Client: Which surface does the binder cover on my target, a nuclear transport factor 2 family protein?

Target sequence: MVASGQENLETVLIDFLGALRRADQEAMRAVLDPDVTWQGLREGWVCHGPDEVIDTLQQGLEQRRDVSALEFIRAGDRVVMGVRGPALDHIDGEPLGGQIFNVFTLRNGRIIRIEDHRLQAEALQSAGVEGDPGWR

Starting binder: MRENLMKIVLEHGAYIEIEDDEIEIRSFPGISYIFIEVEDGIVTLWWTENGKEYEIRIYDNEDTDKAIELLKRLLLN

Modelled complex:
Amino acid sequence: MVASGQENLETVLIDFLGALRRADQEAMRAVLDPDVTWQGLREGWVCHGPDEVIDTLQQGLEQRRDVSALEFIRAGDRVVMGVRGPALDHIDGEPLGGQIFNVFTLRNGRIIRIEDHRLQAEALQSAGVEGDPGWR
Amino acid sequence: MRENLMKIVLEHGAYIEIEDDEIEIRSFPGISYIFIEVEDGIVTLWWTENGKEYEIRIYDNEDTDKAIELLKRLLLN
Repeated sequence: MVASGQENLETVLIDFLGALRRADQEAMRAVLDPDVTWQGLREGWVCHGPDEVIDTLQQGLEQRRDVSALEFIRAGDRVVMGVRGPALDHIDGEPLGGQIFNVFTLRNGRIIRIEDHRLQAEALQSAGVEGDPGWR
Repeated sequence: MRENLMKIVLEHGAYIEIEDDEIEIRSFPGISYIFIEVEDGIVTLWWTENGKEYEIRIYDNEDTDKAIELLKRLLLN
């Protein structure tokens, strides 16, 4: 059975991001597919496997990269998350303008791919979403 | 620690009220201001924690009650 967009949103928001907020690496690992990949903003910025994903997120926490706002859109087997915060003016020398977008791809209740995009339109296109009248 | 505070709030009777397109959350120890707004199928949660303001917004909801329940679960998680 294919998980609904609602179930996929729950997995990302509650199971994964909730675990991140608690610093619960075991819980985060349980939500990540063993072969998960995270493609950053540049071609060479790639995490392979849950350990590299978790290490990257923990490094962000250690640098006190607090976010102030999250936005979510369901798109079938994908969830698009917009992230805003004052620390997002730059990441490792890459100018961002205060926000970044992540596309999560899910299969069987686990995250199998994370993609970073600078623009919401790029993230929505990658997620296969045609036009979003709810964008503000 | 935050999870423990949310569980303590539930045990001591704090609650979330929802009326029409706006939701006001009265009191949670450790969290001083929580507000949920519903507008045009968009559900937005604002809260203040340790003097900082935070926001989560979920777009394109066919059933805003489900989005509200998800955000309530996040606060309690």

Consultant: It covers an exposed strand, S68 to R74, and the neighbouring helical face, Q6 to R22. The binder's third strand pairs with that strand, while its helix lies against the helical face. All structures and outcomes here are computed, and none comes from measurement.

Client: What does K52A do to the binder?

Consultant: Predicted affinity is essentially unchanged. Alanine gives up the third strand's salt bridge to target D66, which suggests that pair contributes little. The starting design remains the current lead.

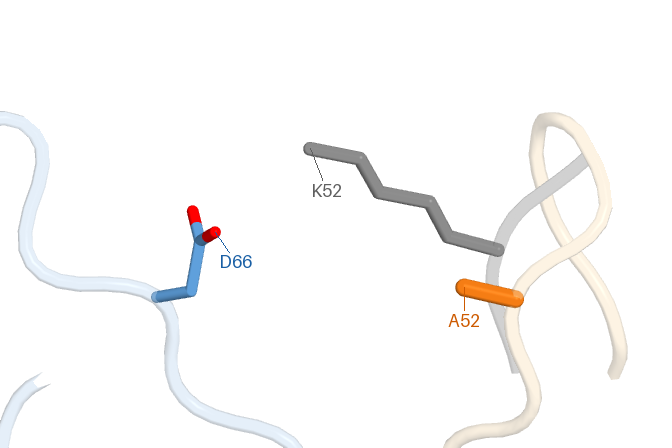
K52A beside target D66, with the old side chain gray, the new one orange and target residues blue. Only one of the repeated predictions is pictured each time, with dashes for its possible hydrogen bonds; only those that persist from model to model count as bonds in the text.

Client: How about E53D, N61H, L70A and L71E together?

Consultant: The modelled interface deteriorates sharply, and the mutant cannot be placed reliably. In the current lead, binder L70 rests against target L9 and E10, and N61 hydrogen-bonds to target R74. Shrinking one helix leucine and putting a charge at the next may disrupt hydrophobic packing, though no substitution can be blamed individually.

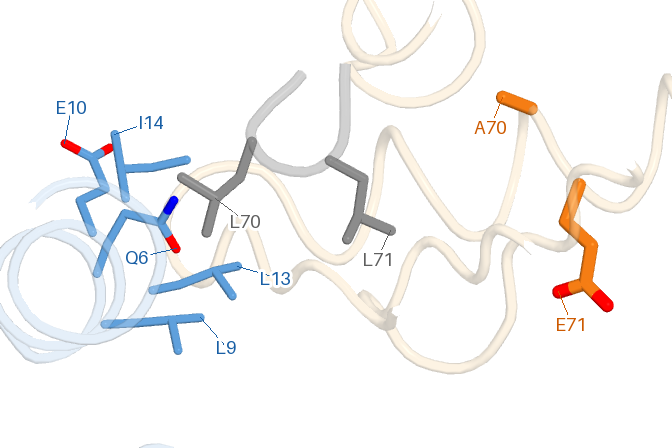
L70A and L71E, laid onto the earlier pose, near target Q6, L9, E10, L13 and I14.

Client: And E3Q?

Consultant: It is about level by the score, so it is not kept. Neither residue at this loop position holds a contact with the target. Elsewhere, binder N61 loses its hydrogen bond to target R74 and Y59 leaves target G134, at no apparent cost.

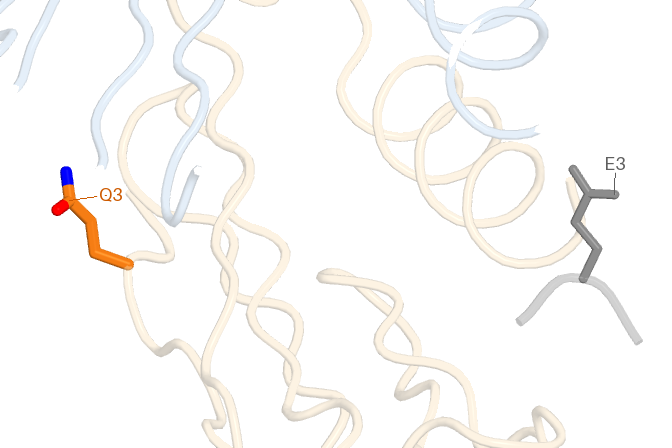
E3Q, with the old binder laid onto the new pose and no target residue close enough to draw.

Client: What if E3Q comes with I42L, E55F and I58Y?

Consultant: That is predicted to diminish binding greatly, leaving no trustworthy pose. Binder E55 normally pairs its backbone with target S68 and L70, and I58 sits against target L9. Since E3Q alone is neutral, I suspect the others, perhaps because aromatic rings crowd the paired strand.

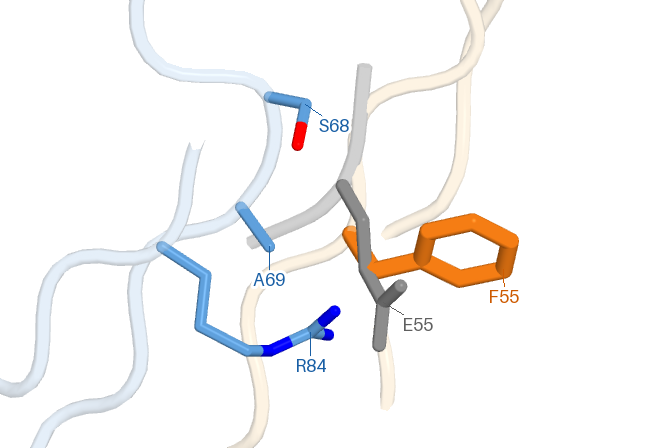
E55F, laid onto the earlier pose, near target S68, A69 and R84.

Client: What happens with L70I alone?

Consultant: Predicted affinity decreases, and the binder's placement becomes uncertain. Isoleucine is as hydrophobic as leucine, but branches nearer the backbone and suits helices less well. I infer that the spot against target L9 and E10 depends on leucine's particular shape.

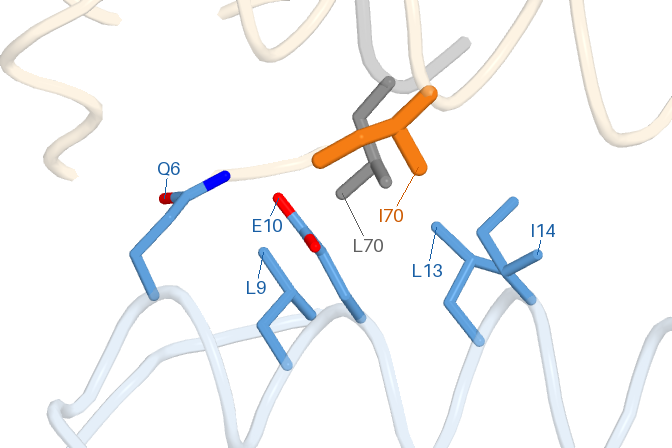
L70I near target Q6, L9, E10, L13 and I14.

Client: How does R73M fare?

Consultant: Predicted affinity hardly moves, and the current lead stays. Methionine preserves this helix position's packing against target I14 but loses the salt bridge to target E10. Binder K66 pairs with E10 instead, possibly compensating.

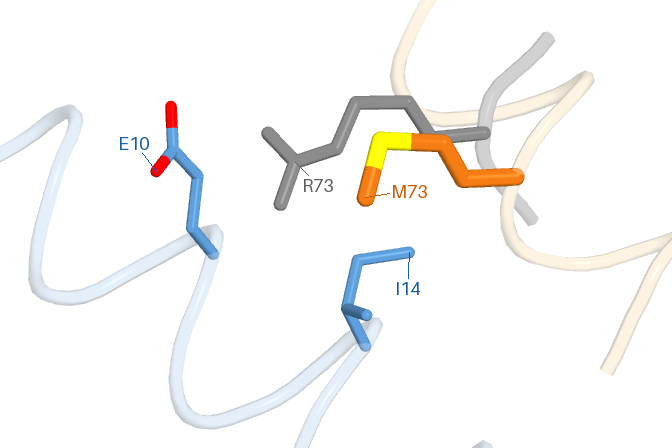
R73M beside target E10 and I14.

Client: What about I56L, L70I, L71W and N77W?

Consultant: This mutant is far inferior by the score and has no dependable pose. It alters I56, which nestles against target L70 and F72, and N77, which hydrogen-bonds to target R22. L70I is already unfavorable alone, and the bulky tryptophans may add strain.

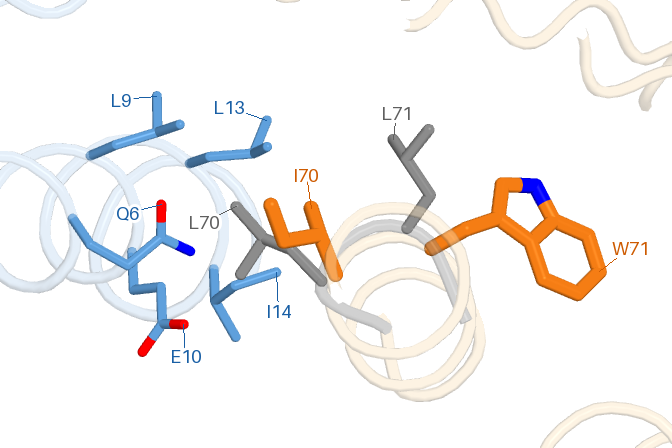
L70I and L71W near target Q6, L9, E10, L13 and I14.

Client: And R57K paired with L70A?

Consultant: Predicted affinity is lower, with the binding arrangement unresolved. Lysine should still permit position 57's backbone bonds to target L70 and F72, whereas alanine removes most of the side chain facing target L9 and E10. L70A is the likelier cause, but this pair cannot establish that.

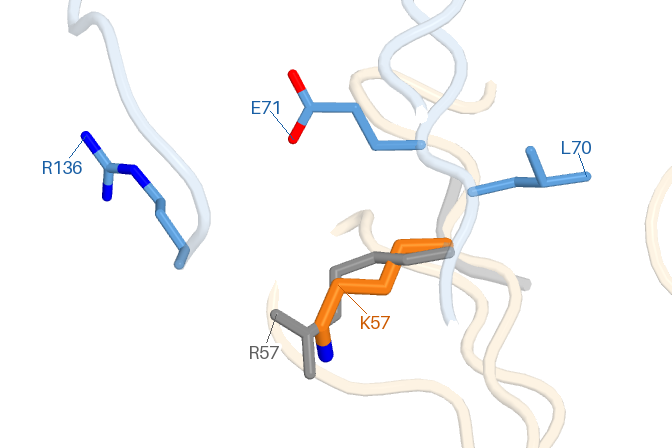
R57K near target L70, E71 and R136.

Client: What comes of Y54L, E55V, I58M and L74Q?

Consultant: The modelled interface deteriorates, and no convincing pose emerges. The original residues touch target S68, A69, L9 and I14, respectively. Reshaping the strand while making a hydrophobic helix contact polar could weaken both halves of the interface.

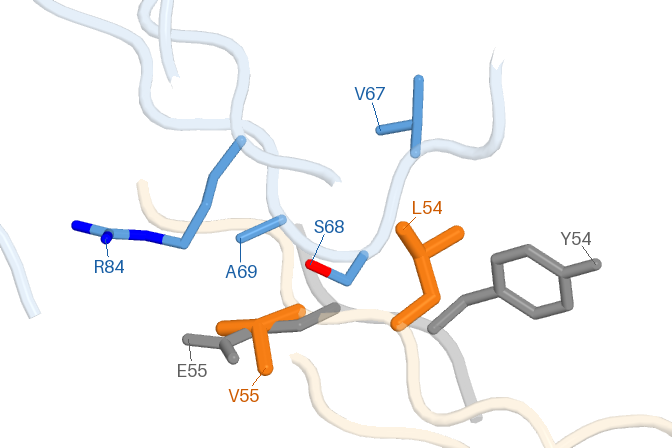
E55V and Y54L near target V67, S68, A69 and R84.

Client: How about Y54K with L74Y?

Consultant: The pair is predicted to boost binding and becomes the current lead. Where Y54 lay against target S68, lysine hydrogen-bonds to the target backbone at R65 and V67. Where binder L74 met I14, tyrosine spreads across target L13, L17, G18 and R21, adding a backbone hydrogen bond to R21. Glycine's lack of a side chain plausibly leaves room for the ring. Binder E49 and E62 also gain salt bridges to target R21 and R74, while N61 loses its bond to R74. Either substitution, or both, could be responsible.

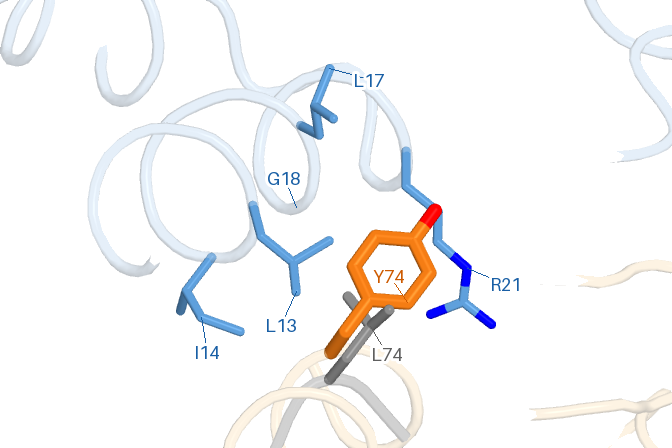
L74Y near target L13, I14, L17, G18 and R21.

Client: What does E62T do on that background?

Consultant: Predicted affinity increases, making this the current lead. The loop's salt bridge to target R74 disappears, and threonine makes no lasting contact. However, N61 and the backbone of Y59 now hydrogen-bond to target R74, and binder L70 reaches target L13. The binder may seat better this way, despite losing the K66 bridge to target E10 and the Y74 backbone bond to target R21.

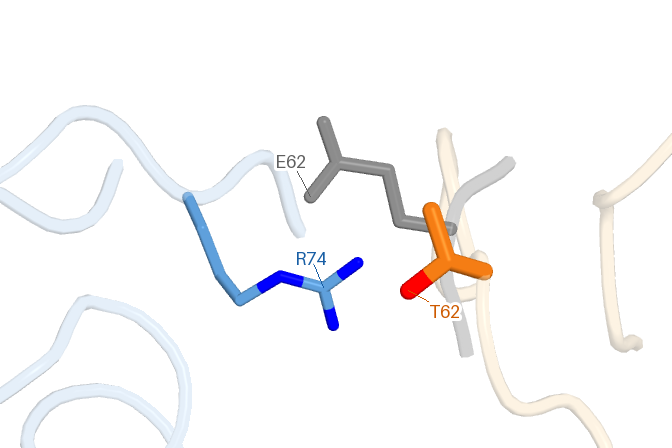
E62T beside target R74.

Client: And R57T?

Consultant: The modelled interface is about as good as before, so arginine stays. Threonine loses the packing against target E71 but retains the backbone bonds to target L70 and F72. Strand pairing seems to matter more here than the long side chain.

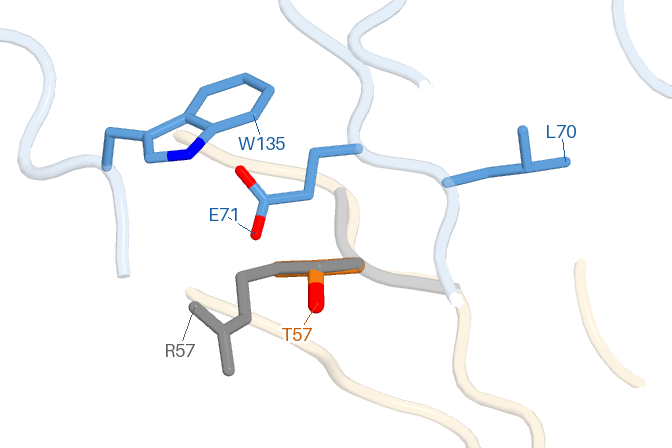
R57T near target L70, E71 and W135.

Client: What about K54E, N61R, L70M and R73Y?

Consultant: Predicted affinity is much lower. Glutamate cannot donate lysine's hydrogen bonds to the target backbone. R61 loses the bond to target R74, whose charge may repel it. M70 gains target Q6 but loses L13, and Y73 keeps target I14 without bridging to E10. Binder Y59 and D60 also lose backbone bonds to target R74. New salt bridges from E55 and D60 apparently cannot offset all this.

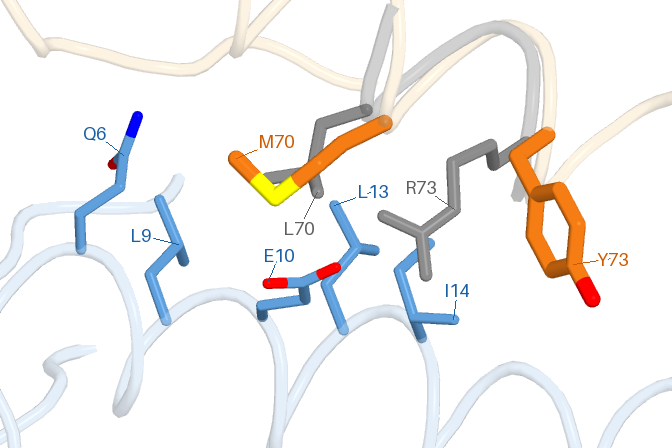
L70M and R73Y near target Q6, L9, E10, L13 and I14.

Client: How do E49A, K52N, Y59P and K66Y turn out?

Consultant: Together they are predicted to diminish binding severely. Binder Y59 lay across target E71, I73 and P133 and paired its backbone with F72. Proline still touches the target but lacks an amide hydrogen, and that pairing vanishes. It is my main suspect, although the salt bridges to target R21 and D66 also go. Y66's contacts with target Q6 and E10 do not rescue the mutant.

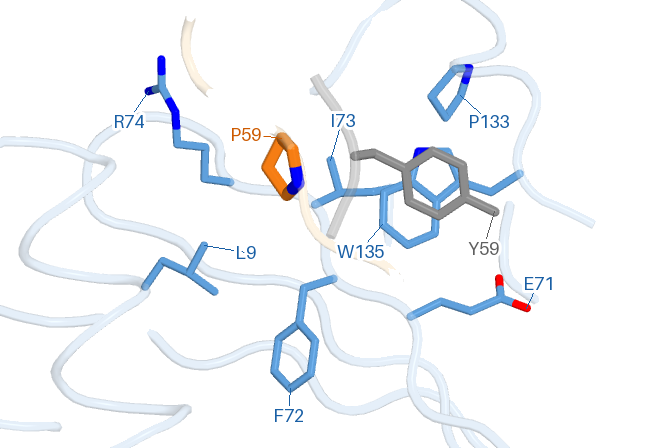
Y59P near target L9, E71, F72, I73, R74, P133 and W135.

Client: And E53D with L70F?

Consultant: Predicted affinity decreases steeply. Position 53 only grazes target S68 either way. Phenylalanine gains target Q6 but loses leucine's contacts with L13 and I14, and binder Y59 loses its backbone bond to target R74. A poorly fitting ring is plausible, though E53D may contribute.

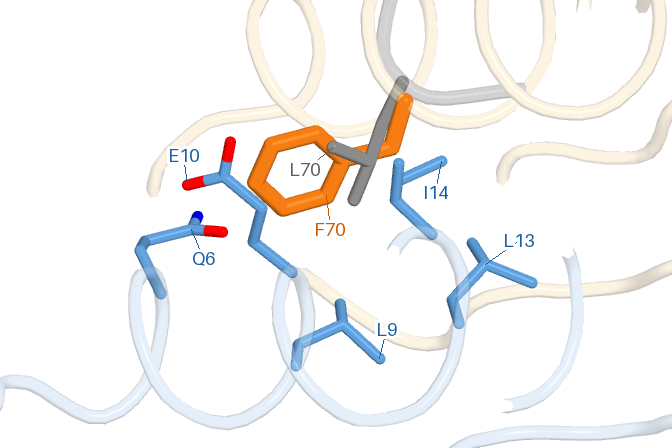
L70F near target Q6, L9, E10, L13 and I14.

Client: What about F28K, K66L, K72L and N77Q?

Consultant: This mutant is superior by the score and becomes the current lead. L66 settles against target Q6, which lysine only brushed. Q77 skims target I14, G18 and R22, where asparagine skimmed only R22, and position 72 stays off the interface. Yet K28 brings a like charge near target R21, and binder R73 loses its bridge to target E10. The contacts do not clearly explain the gain.

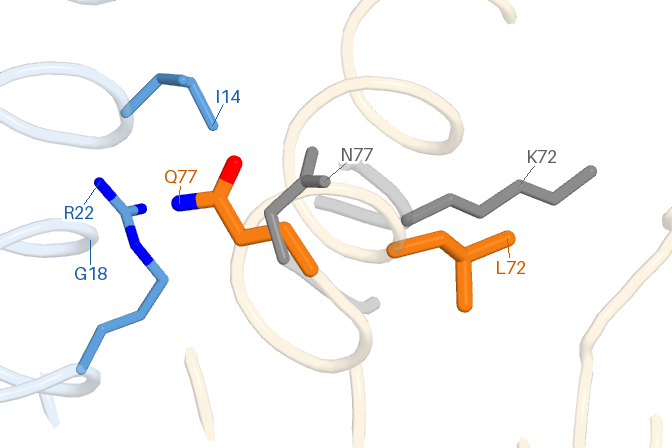
N77Q and K72L, with target I14, G18 and R22.

Client: Which design is best overall?

Consultant: That one, carrying F28K, Y54K, E62T, K66L, K72L, L74Y and N77Q. Its predicted affinity is far higher than the starting design's, and its interface is modelled with confidence.

Final binder: MRENLMKIVLEHGAYIEIEDDEIEIRSKPGISYIFIEVEDGIVTLWWTENGKEKEIRIYDNTDTDLAIELLLRYLLQ

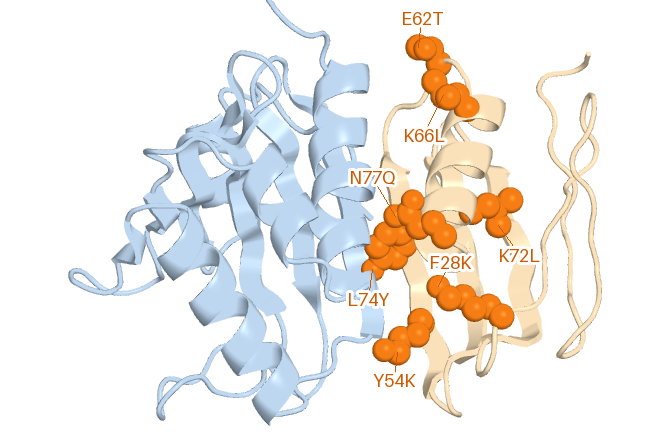
The final complex, with the target pale blue, the binder pale orange and side chains that differ from the start as orange spheres.

Client: So what does this target want from a binder?

Consultant: The predictions favor an unbroken strand pairing, with binder positions 55, 57 and 59 bonding to the backbone of target S68, L70 and F72. The side chain at 57 has some latitude, while the best design keeps hydrophobic I56 and I58 against target L70, F72 and L9, and Y59 over target I73. In the following loop, hydrogen bonds from D60's backbone and N61 to target R74 accompany the best designs, and threonine is preferred to glutamate at 62.

On the binder's helix, the predictions favor leucine at 70, where every replacement appears in an inferior mutant. They also favor tyrosine at 74, over target L13 to R21, together with lysine at 54 reaching the target backbone. Leucine at 66 suits the best design but is never tested alone.

The salt bridges from binder positions 52, 62 and 73 each look dispensable. The changes to avoid are reshaping position 70 and, judging from combined substitutions only, putting proline or extra aromatic bulk in the paired strand or positive charge beside target R74.